The target was phosphoheptose isomerase from Mycobacterium tuberculosis: MCTARTAEEIFVETIAVKTRILNDRVLLEAARAIGDRLIAGYRAGARVFMCGNGGSAADAQHFAAELTGHLIFDRPPLGAEALHANSSHLTAVANDYDYDTVFARALEGSARPGDTLFAISTSGNSMSVLRAAKTARELGVTVVAMTGESGGQLAEFADFLINVPSRDTGRIQESHIVFIHAISEHVEHALFAPRQ

The starting design was a minibinder of 72 residues: GMSEDELKELYEREYIELFDRLVNAFVAAVEEGTPEAKAEYARVKHEETPVALRRIFALQQEAYRREDEREQ

Backbone model:
């Protein structure tokens, strides 16, 4: 029974997870509330940070690019930074201290009260992400946790929680990127949409 | 007591209310900027949210557990 799932089976699974999300009003409202929070933060001069490992690092980087670049409109950049992106920082801190501190240390060097951290971990238990979330709370930075169904330990540090109702890393990450796009679109539209 | 549907309605309402309170308190803190508005945001974020979120999260996890068991 060690058979790879077909593309059809994976599509059926992703549709089922997304259907659960549509039926769980709290996750959709969390995305709206997070968007509203980011809008208020940007108007007040705040920045947004994101961190994760593996596919969640790709999500963090993708999200940062949505904000610093653009999604819909030709507009000024919004302040955003994926905490893994400086590879010199990443390697030096991992080598000289440990990997568990790489995101927390980057956050401490850059973040201010009123900023937001997106802490992205499908298990909710990645130590480097947990350390960043703990540090964010100490700094007065808002924590948005993006996890799978269980929330893991990361849920304990969240101000806002998007816990995708799945235990499958692939299905969780697919859903995380949908939320990232939804939040990015909401924020960009609110700040820059042409009047009319 | 509660049915699965009643449990979902409860945690959905409580999450939404908590998140809106967080957003509204932050907005007040940055737009009004008074010591009182900043103190209220700090209270909501640091004192209220951890306690409320833990309780609401537990309700959500129980609803998920019942749903998973019913669908097996």
């Amino acid at each position: 029974m060690c058979t790879a799932r077909t593309a059809e089976e994976i599509f059926v699974e992703t549709i089922a997870v997304k259907t659960r999300i549509l039926n769980d009003r709290v996750l959709l409202e969390a995305a709206r509330a997070i968007g509203d929070r980011l809008i208020a933060g940007y108007r007040a001069g705040a920045r947004v940070f994101m961190c994760g490992n593996g596919g969640s690092a790709a999500d963090a980087q993708h999200f940062a690019a949505e904000l610093t670049g653009h999604l819909i409109f030709d507009r000024p950049p919004l302040g955003a930074e994926a905490l893994h992106a400086n590879s010199s920082h990443l390697t030096a801190v991992a080598n000289d201290y440990d990997y568990d501190t790489v995101f927390a240390r980057a956050l401490e060097g850059s973040a201010r009260p009123g900023d937001t951290l997106f802490a992205i971990s499908t298990s909710g238990n990645s130590m480097s992400v947990l350390r960043a979330a703990k540090t964010a709370r100490e700094l007065g930075v808002t924590v948005v946790a993006m996890t799978g169904e269980s929330g893991g330990q990361l849920a304990e540090f969240a101000d806002f929680l998007i816990n995708v109702p799945s235990r499958d890393t692939g299905r969780i990450q697919e859903s995380h990127i949908v939320f990232i796009h939804a939040i990015s679109e909401h924020v960009e539209h609110a700040l820059f949409a042409p009047r009319q | 007591g509660m049915s699965e549907d009643e449990l979902k309605e409860l945690y959905e309402r409580e999450y939404i209310e908590l998140f809106d309170r967080l957003v509204n308190a932050f907005v007040a803190a940055v737009e009004e900027g008074t010591p009182e508005a900043k103190a209220e945001y700090a209270r909501v974020k640091h004192e209220e949210t951890p306690v409320a979120l833990r309780r609401i999260f537990a309700l959500q996890q129980e609803a998920y557990r019942r749903e998973d068991e019913r669908e097996q």

The site combined a largely nonpolar surface, including target V26, A30, A33 and F160, with charged residues such as R20, D24, R32, E149 and D159. The binder's first helix lay mainly along the target helix running from D24 to A44, while its second crossed the strands and loops between target R137 and R167. All structures were computer models, and the effects on binding were predictions made by scoring them, with nothing measured. Each mutant was compared with the baseline, the best design up to that point.

The first mutation, I16→E, replaced a first-helix isoleucine that rested against target R25 and E29. By the score, the mutant was far inferior to the starting design. The glutamate's contacts were unknown, but it may have both removed useful nonpolar packing and brought a negative charge near target E29.

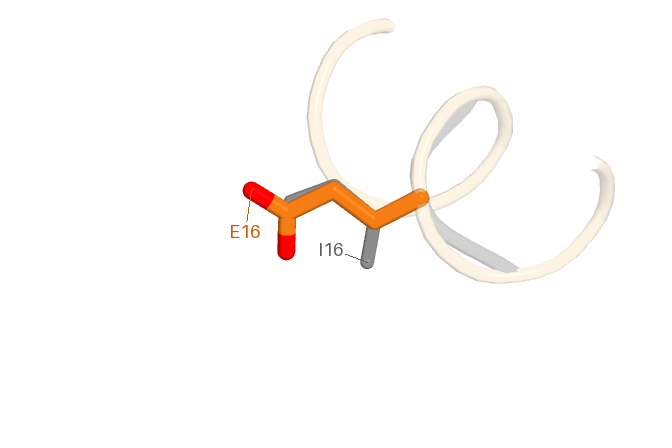
Binder I16→E, with the earlier binder overlaid on the new pose, the old side chain gray and the new orange; target residues, blue in other close-ups, are too distant to be drawn. In every panel, a dashed line is a polar contact in that particular model; a bond that most other predictions lack is treated as absent in the text.

F19→H + Y64→K altered an aromatic residue on each helix. Binder F19 had packed against target A30 and F160, while Y64 had hydrogen-bonded to target D24 and leaned on E149. The pair proved far inferior by the score. No reliable placement of the binder emerged, so there were no new contacts to interpret, and neither mutation could be singled out.

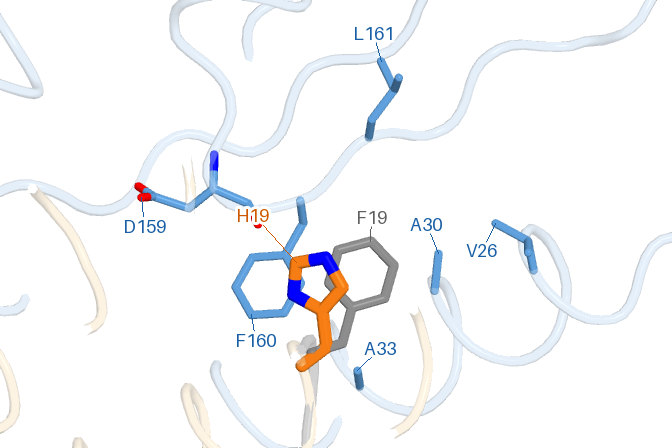
Binder F19→H among target residues including A30, A33 and F160.

Y64→T changed only the tyrosine that met target D24 and E149. This mutant scored as far inferior to the baseline. Threonine merely grazed target E149, and the nearby salt bridge from binder E67 to target R20 disappeared. A short side chain probably could not span the space that the ring had filled.

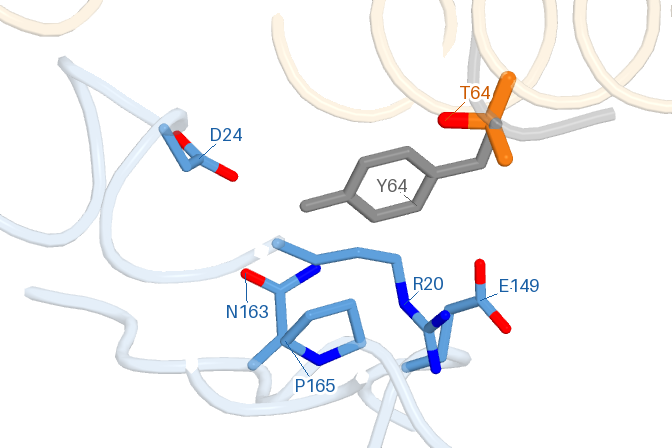
Binder Y64→T with target R20, D24, E149, N163 and P165.

Y11→K put a lysine in place of a first-helix tyrosine that lay against target V26. The result was inferior by the score. Lysine kept the contact with V26 and added a salt bridge to target D24, so its contacts did not readily explain the decline. Perhaps a flexible ion pair was a poor exchange for the broad surface of a ring.

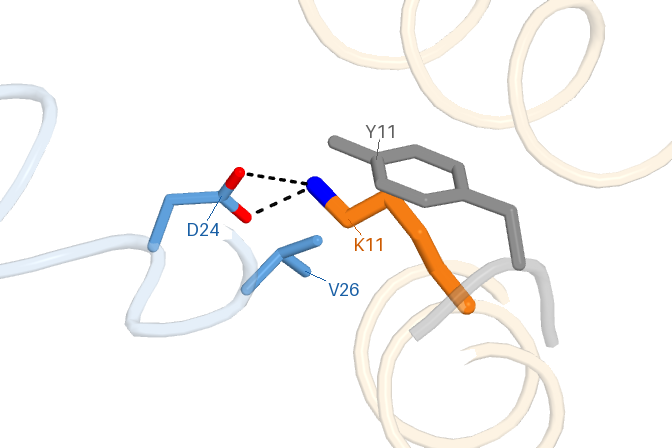
Binder Y11→K beside target D24 and V26.

In F57→V + Y64→P, both mutations fell on the second helix. Binder F57 had covered target S150, G151, A155 and L161, and Y64 had reached target D24 and E149. The score placed the mutant far below the baseline. Valine only brushed target S150 and L161, and proline made no lasting contact. Lost packing was a likely cause, possibly compounded by proline straining the helix, but the effects could not be separated.

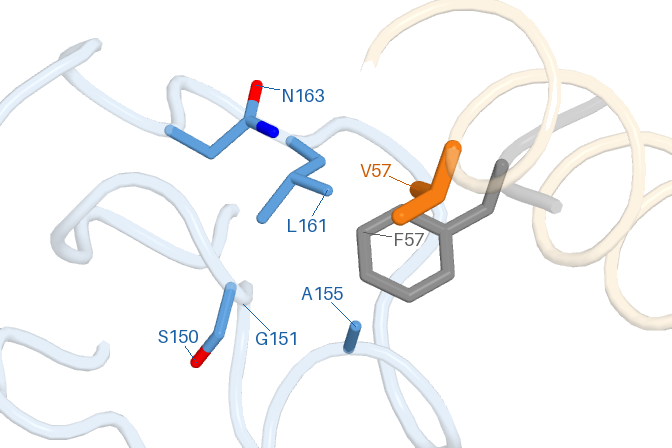
Binder F57→V with target S150, G151, A155, L161 and N163.

E12→R reversed the charge of a first-helix glutamate that packed against target R25, hydrogen-bonded to its backbone and sat near the likewise negative D24. The mutant was superior by the score and became the baseline. Arginine formed a salt bridge with target D24 and hydrogen bonds to the backbone of N23 and D24. Binder Y11 also engaged target D24, and binder Y64 reached target P165. Turning a repulsion into an attraction probably accounted for the gain.

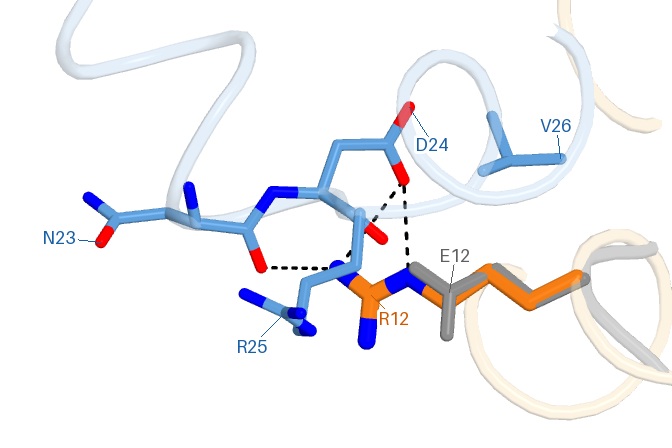
Binder E12→R beside target N23, D24, R25 and V26.

With R12 carried forward, F19→L + F26→S replaced two first-helix rings, the former resting on target A30 and F160, the latter on target R37, A40 and G41. This combination was far inferior by the score. Leucine retained the old partners and added target E29 and A33, whereas serine scarcely reached target R37 and F160. Binder D20 also lost its salt bridge to target R32. The space vacated at binder position 26 was a plausible cause, though that mutation was never tested alone.

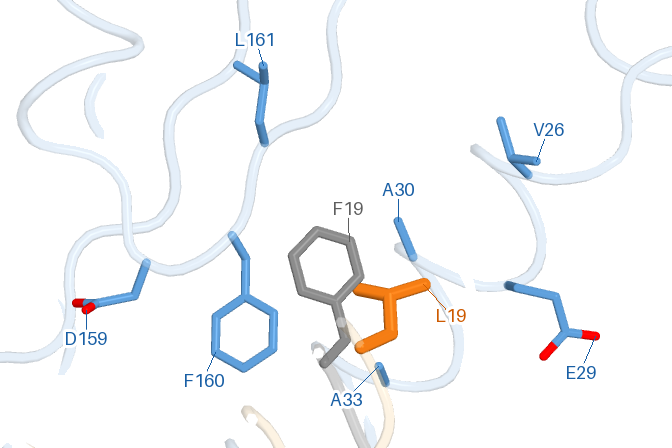
Binder F19→L among target residues including E29, A30, A33 and F160.

F19→A trimmed the ring between target A30 and F160 to a methyl group. Judged by the score, it was inferior to the baseline. Alanine still touched target F160 but no longer A30, and binder R12 lost its hydrogen bonds to the target backbone. Bulk here seemed to help seat the first helix across the target's helix and strand.

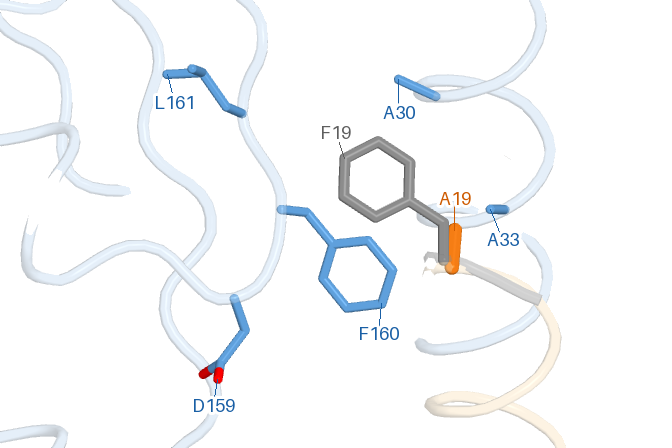
Binder F19→A with target A30, A33, D159, F160 and L161.

F57→Y + Y64→R added a hydroxyl to the ring lying on target S150, A155 and L161, and replaced the tyrosine contacting target D24, E149 and P165. A far inferior score followed. Binder Y57 packed on target S150 and hydrogen-bonded to its backbone but left A155 and L161. Binder R64 paired with target D24 while pressing against the positive R20. Either the reduced nonpolar packing or the charge repulsion could have outweighed the new polar bonds.

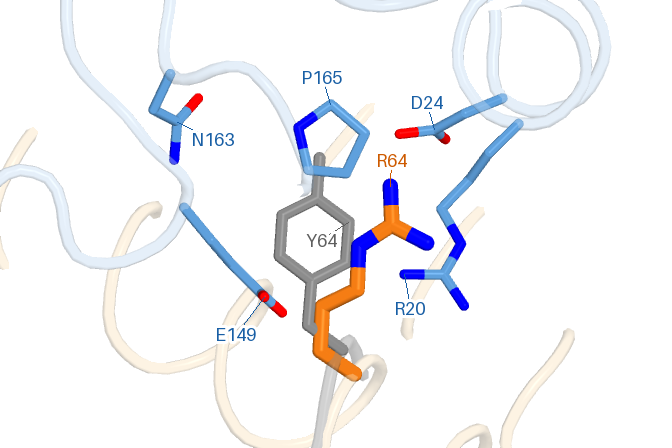
Binder Y64→R with target R20, D24, E149, N163 and P165.

T49→K lengthened a second-helix residue that sat against target D159. By the score, this mutant was far inferior. Lysine made a salt bridge with target D159 and a hydrogen bond to the backbone of A158, but it also approached the positive R137, and binder R12 lost its hydrogen bonds to the target backbone. With binder K45 already paired with target D159 in the baseline, another positive charge may have crowded the region and shifted the binder.

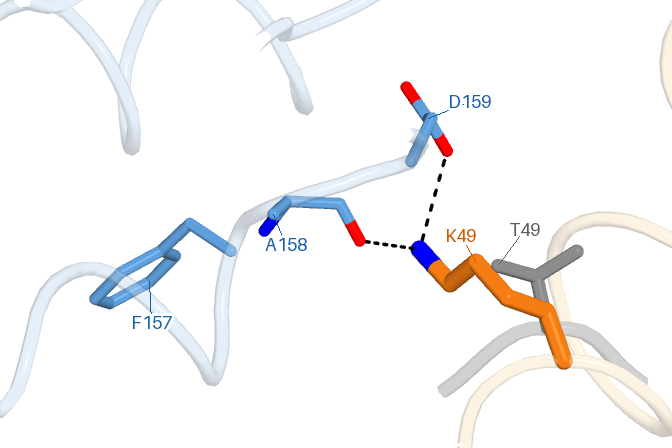
Binder T49→K beside target F157, A158 and D159.

D20→Q neutralized the first-helix aspartate that formed a salt bridge with target R32. The mutant came out inferior by the score. Glutamine found no consistent partner, which suggested that the negative charge had been what engaged the target arginine, and that polarity alone was insufficient.

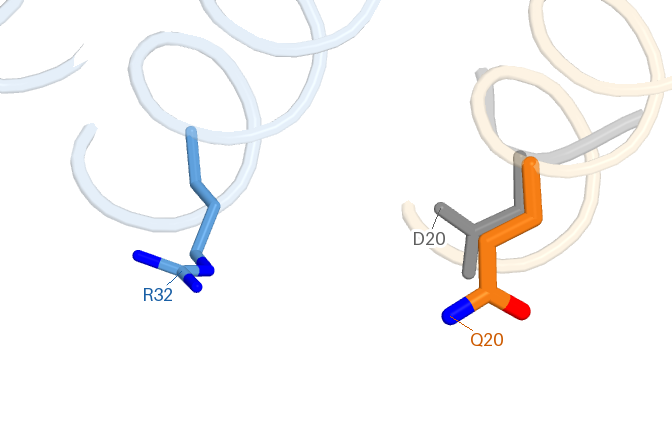
Binder D20→Q with target R32.

Y64→W exchanged the tyrosine that hydrogen-bonded to target D24 and packed against E149 and P165 for a larger aromatic residue. It was superior by the score, and W64 joined R12 in the baseline. Tryptophan gave up the hydrogen bond but spread across target E149, N163 and P165. Taken with the threonine result, this implied that broad surface coverage mattered more here than a hydroxyl group.

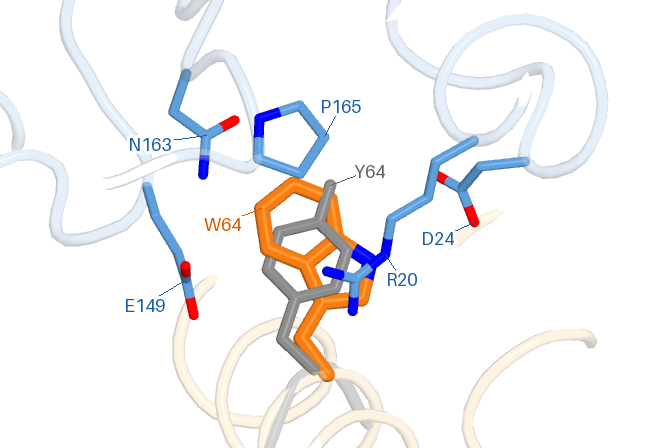
Binder Y64→W with target R20, D24, E149, N163 and P165.

Y41→F + D68→R changed opposite ends of the second helix. Binder Y41 had hydrogen-bonded to target T142, and D68 had paired with target R20 while lying near the negative E149. The score was essentially unchanged, and neither mutation was kept. Phenylalanine only skimmed target T142. Arginine paired with target E149 and hydrogen-bonded to the backbone of P165, but faced the positive R20 and R167, while binder E71 gained a salt bridge to target R20. Gains and losses may have cancelled.

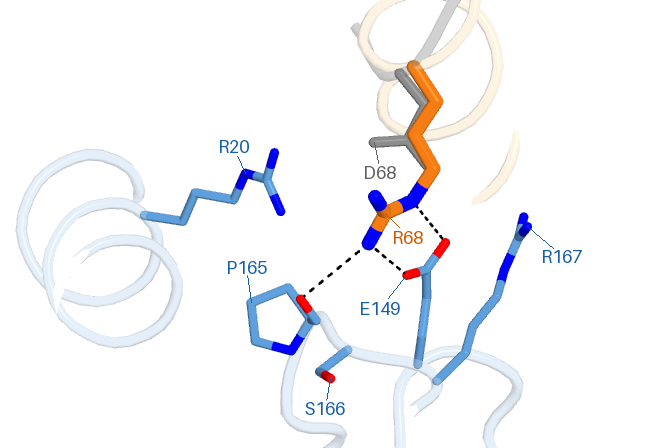
Binder D68→R with target R20, E149, P165, S166 and R167.

Y11→L + R54→K replaced the tyrosine that engaged target D24 and V26, together with a second-helix arginine paired with target E156. The mutant ranked as far inferior by the score. Its position on the target was too uncertain to assign contacts, leaving it unclear whether one mutation or both were responsible.

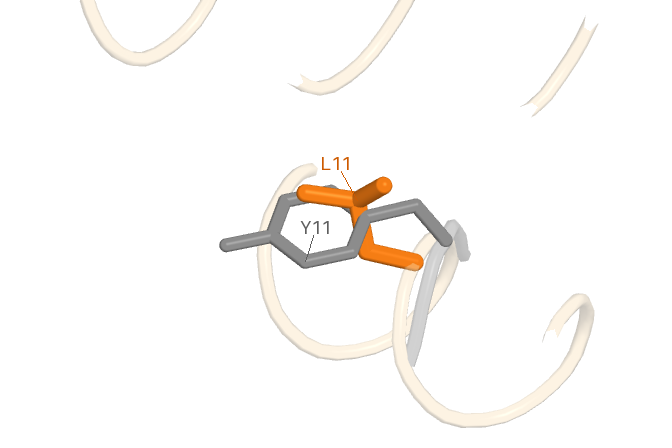
Binder Y11→L, with the earlier binder overlaid on the new pose and no target residue within drawing range.

W64→R substituted arginine for the ring covering target E149, N163 and P165. Relative to the baseline, its score was far inferior. Arginine formed a salt bridge with target E149, but abandoned N163 and P165 and lay against the like-charged R20. Binder Y11 and R12 also lost their packing on target D24. An ion pair apparently could not replace a wide, neutral ring in this patch of mixed charge.

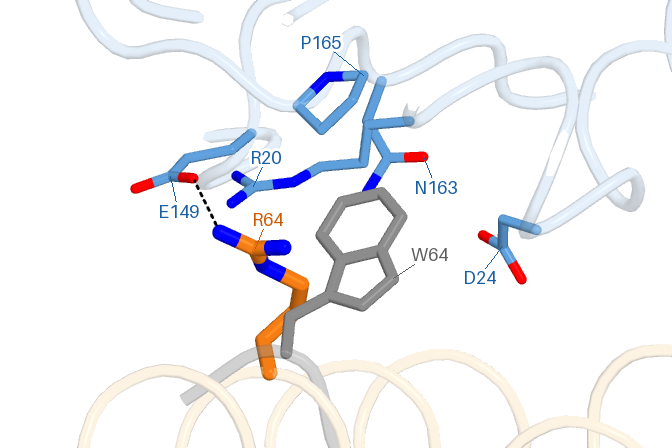
Binder W64→R with target R20, D24, E149, N163 and P165.

R12→L placed a nonpolar side chain where arginine had met target D24 through packing, a salt bridge and a backbone hydrogen bond. This mutant was inferior by the score. Leucine settled against target R25, V26 and E29 instead. Since leucine also avoided the original glutamate's repulsion, the comparison suggested that arginine's polar contacts had value of their own.

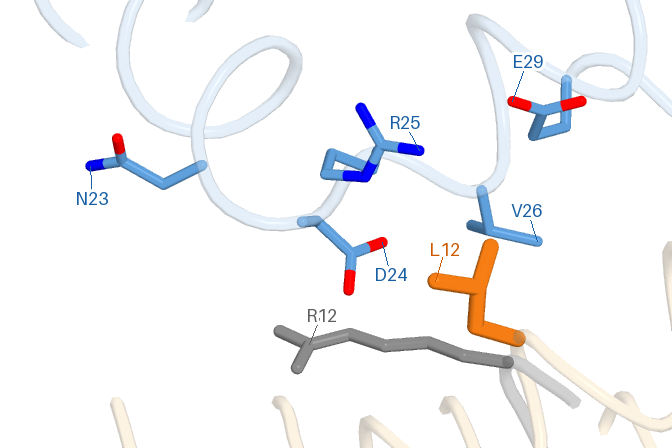
Binder R12→L beside target N23, D24, R25, V26 and E29.

R54→H altered only the arginine that formed a salt bridge with target E156. The score marked it as far inferior. Modelling gave no dependable arrangement of the complex, so the cause remained uncertain. Histidine is shorter and mostly neutral, but the earlier double mutant with lysine here had also fared badly, so arginine's reach and shape may have mattered along with its charge.

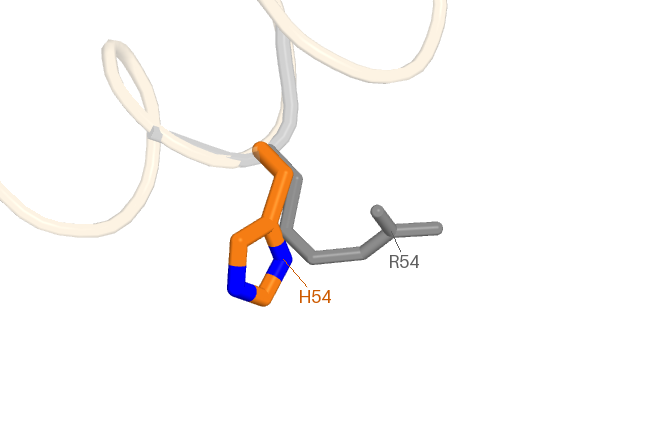
Binder R54→H, with the earlier binder overlaid on the new pose and no target residue within drawing range.

L22→Q + V51→P changed a first-helix leucine lying on target D159 and F160, and a second-helix valine with no persistent target contact. The mutant was superior by the score, and both mutations were kept. Glutamine preserved the packing and added a hydrogen bond to the backbone of target D159, while proline stayed out of the interface. Binder K45 shifted its packing from target D159 to G140, and binder F57 regained target S150. The new hydrogen bond may have helped, as may an adjustment of the helix around proline, but neither mutation was tested separately.

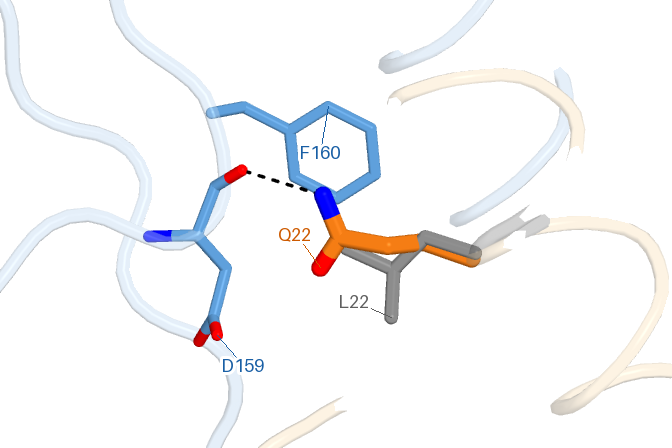
Binder L22→Q beside target D159 and F160.

The best design overall carried E12→R + L22→Q + V51→P + Y64→W, had a confidently predicted interface and was far superior to the start by the score: GMSEDELKELYRREYIELFDRQVNAFVAAVEEGTPEAKAEYARVKHEETPPALRRIFALQQEAWRREDEREQ

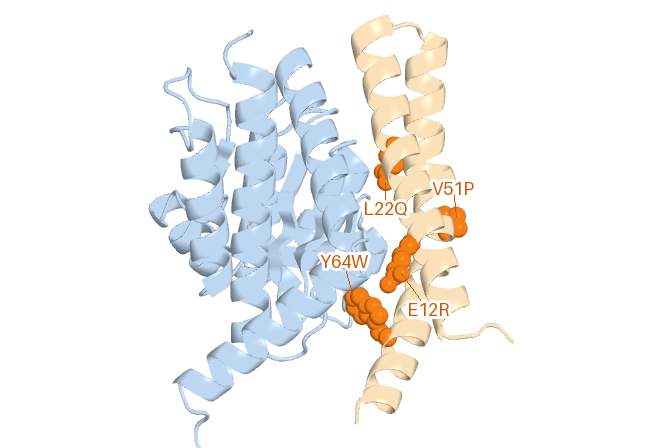
The whole final complex, with the target pale blue, the binder pale orange and side chains that differ from the start as orange spheres.

For this target, the predictions favored broad packing supported by well-placed charges. The clearest preferences were a large aromatic residue at binder position 64, covering target E149, N163 and P165, and arginine at binder position 12, facing target D24. Single mutations also supported keeping binder Y11, I16 and F19 along the target helix, an acidic residue at binder position 20 for target R32, and binder R54 for target E156. Support for phenylalanine at binder positions 26 and 57, and for binder Q22 with P51, came only from paired mutations. The predictions disfavored shrinking the interface rings, placing glutamate at binder position 16, and adding positive charge at binder positions 49 or 64, near target arginines. A new salt bridge alone did not ensure better predicted binding, particularly when it cost a ring or brought like charges together.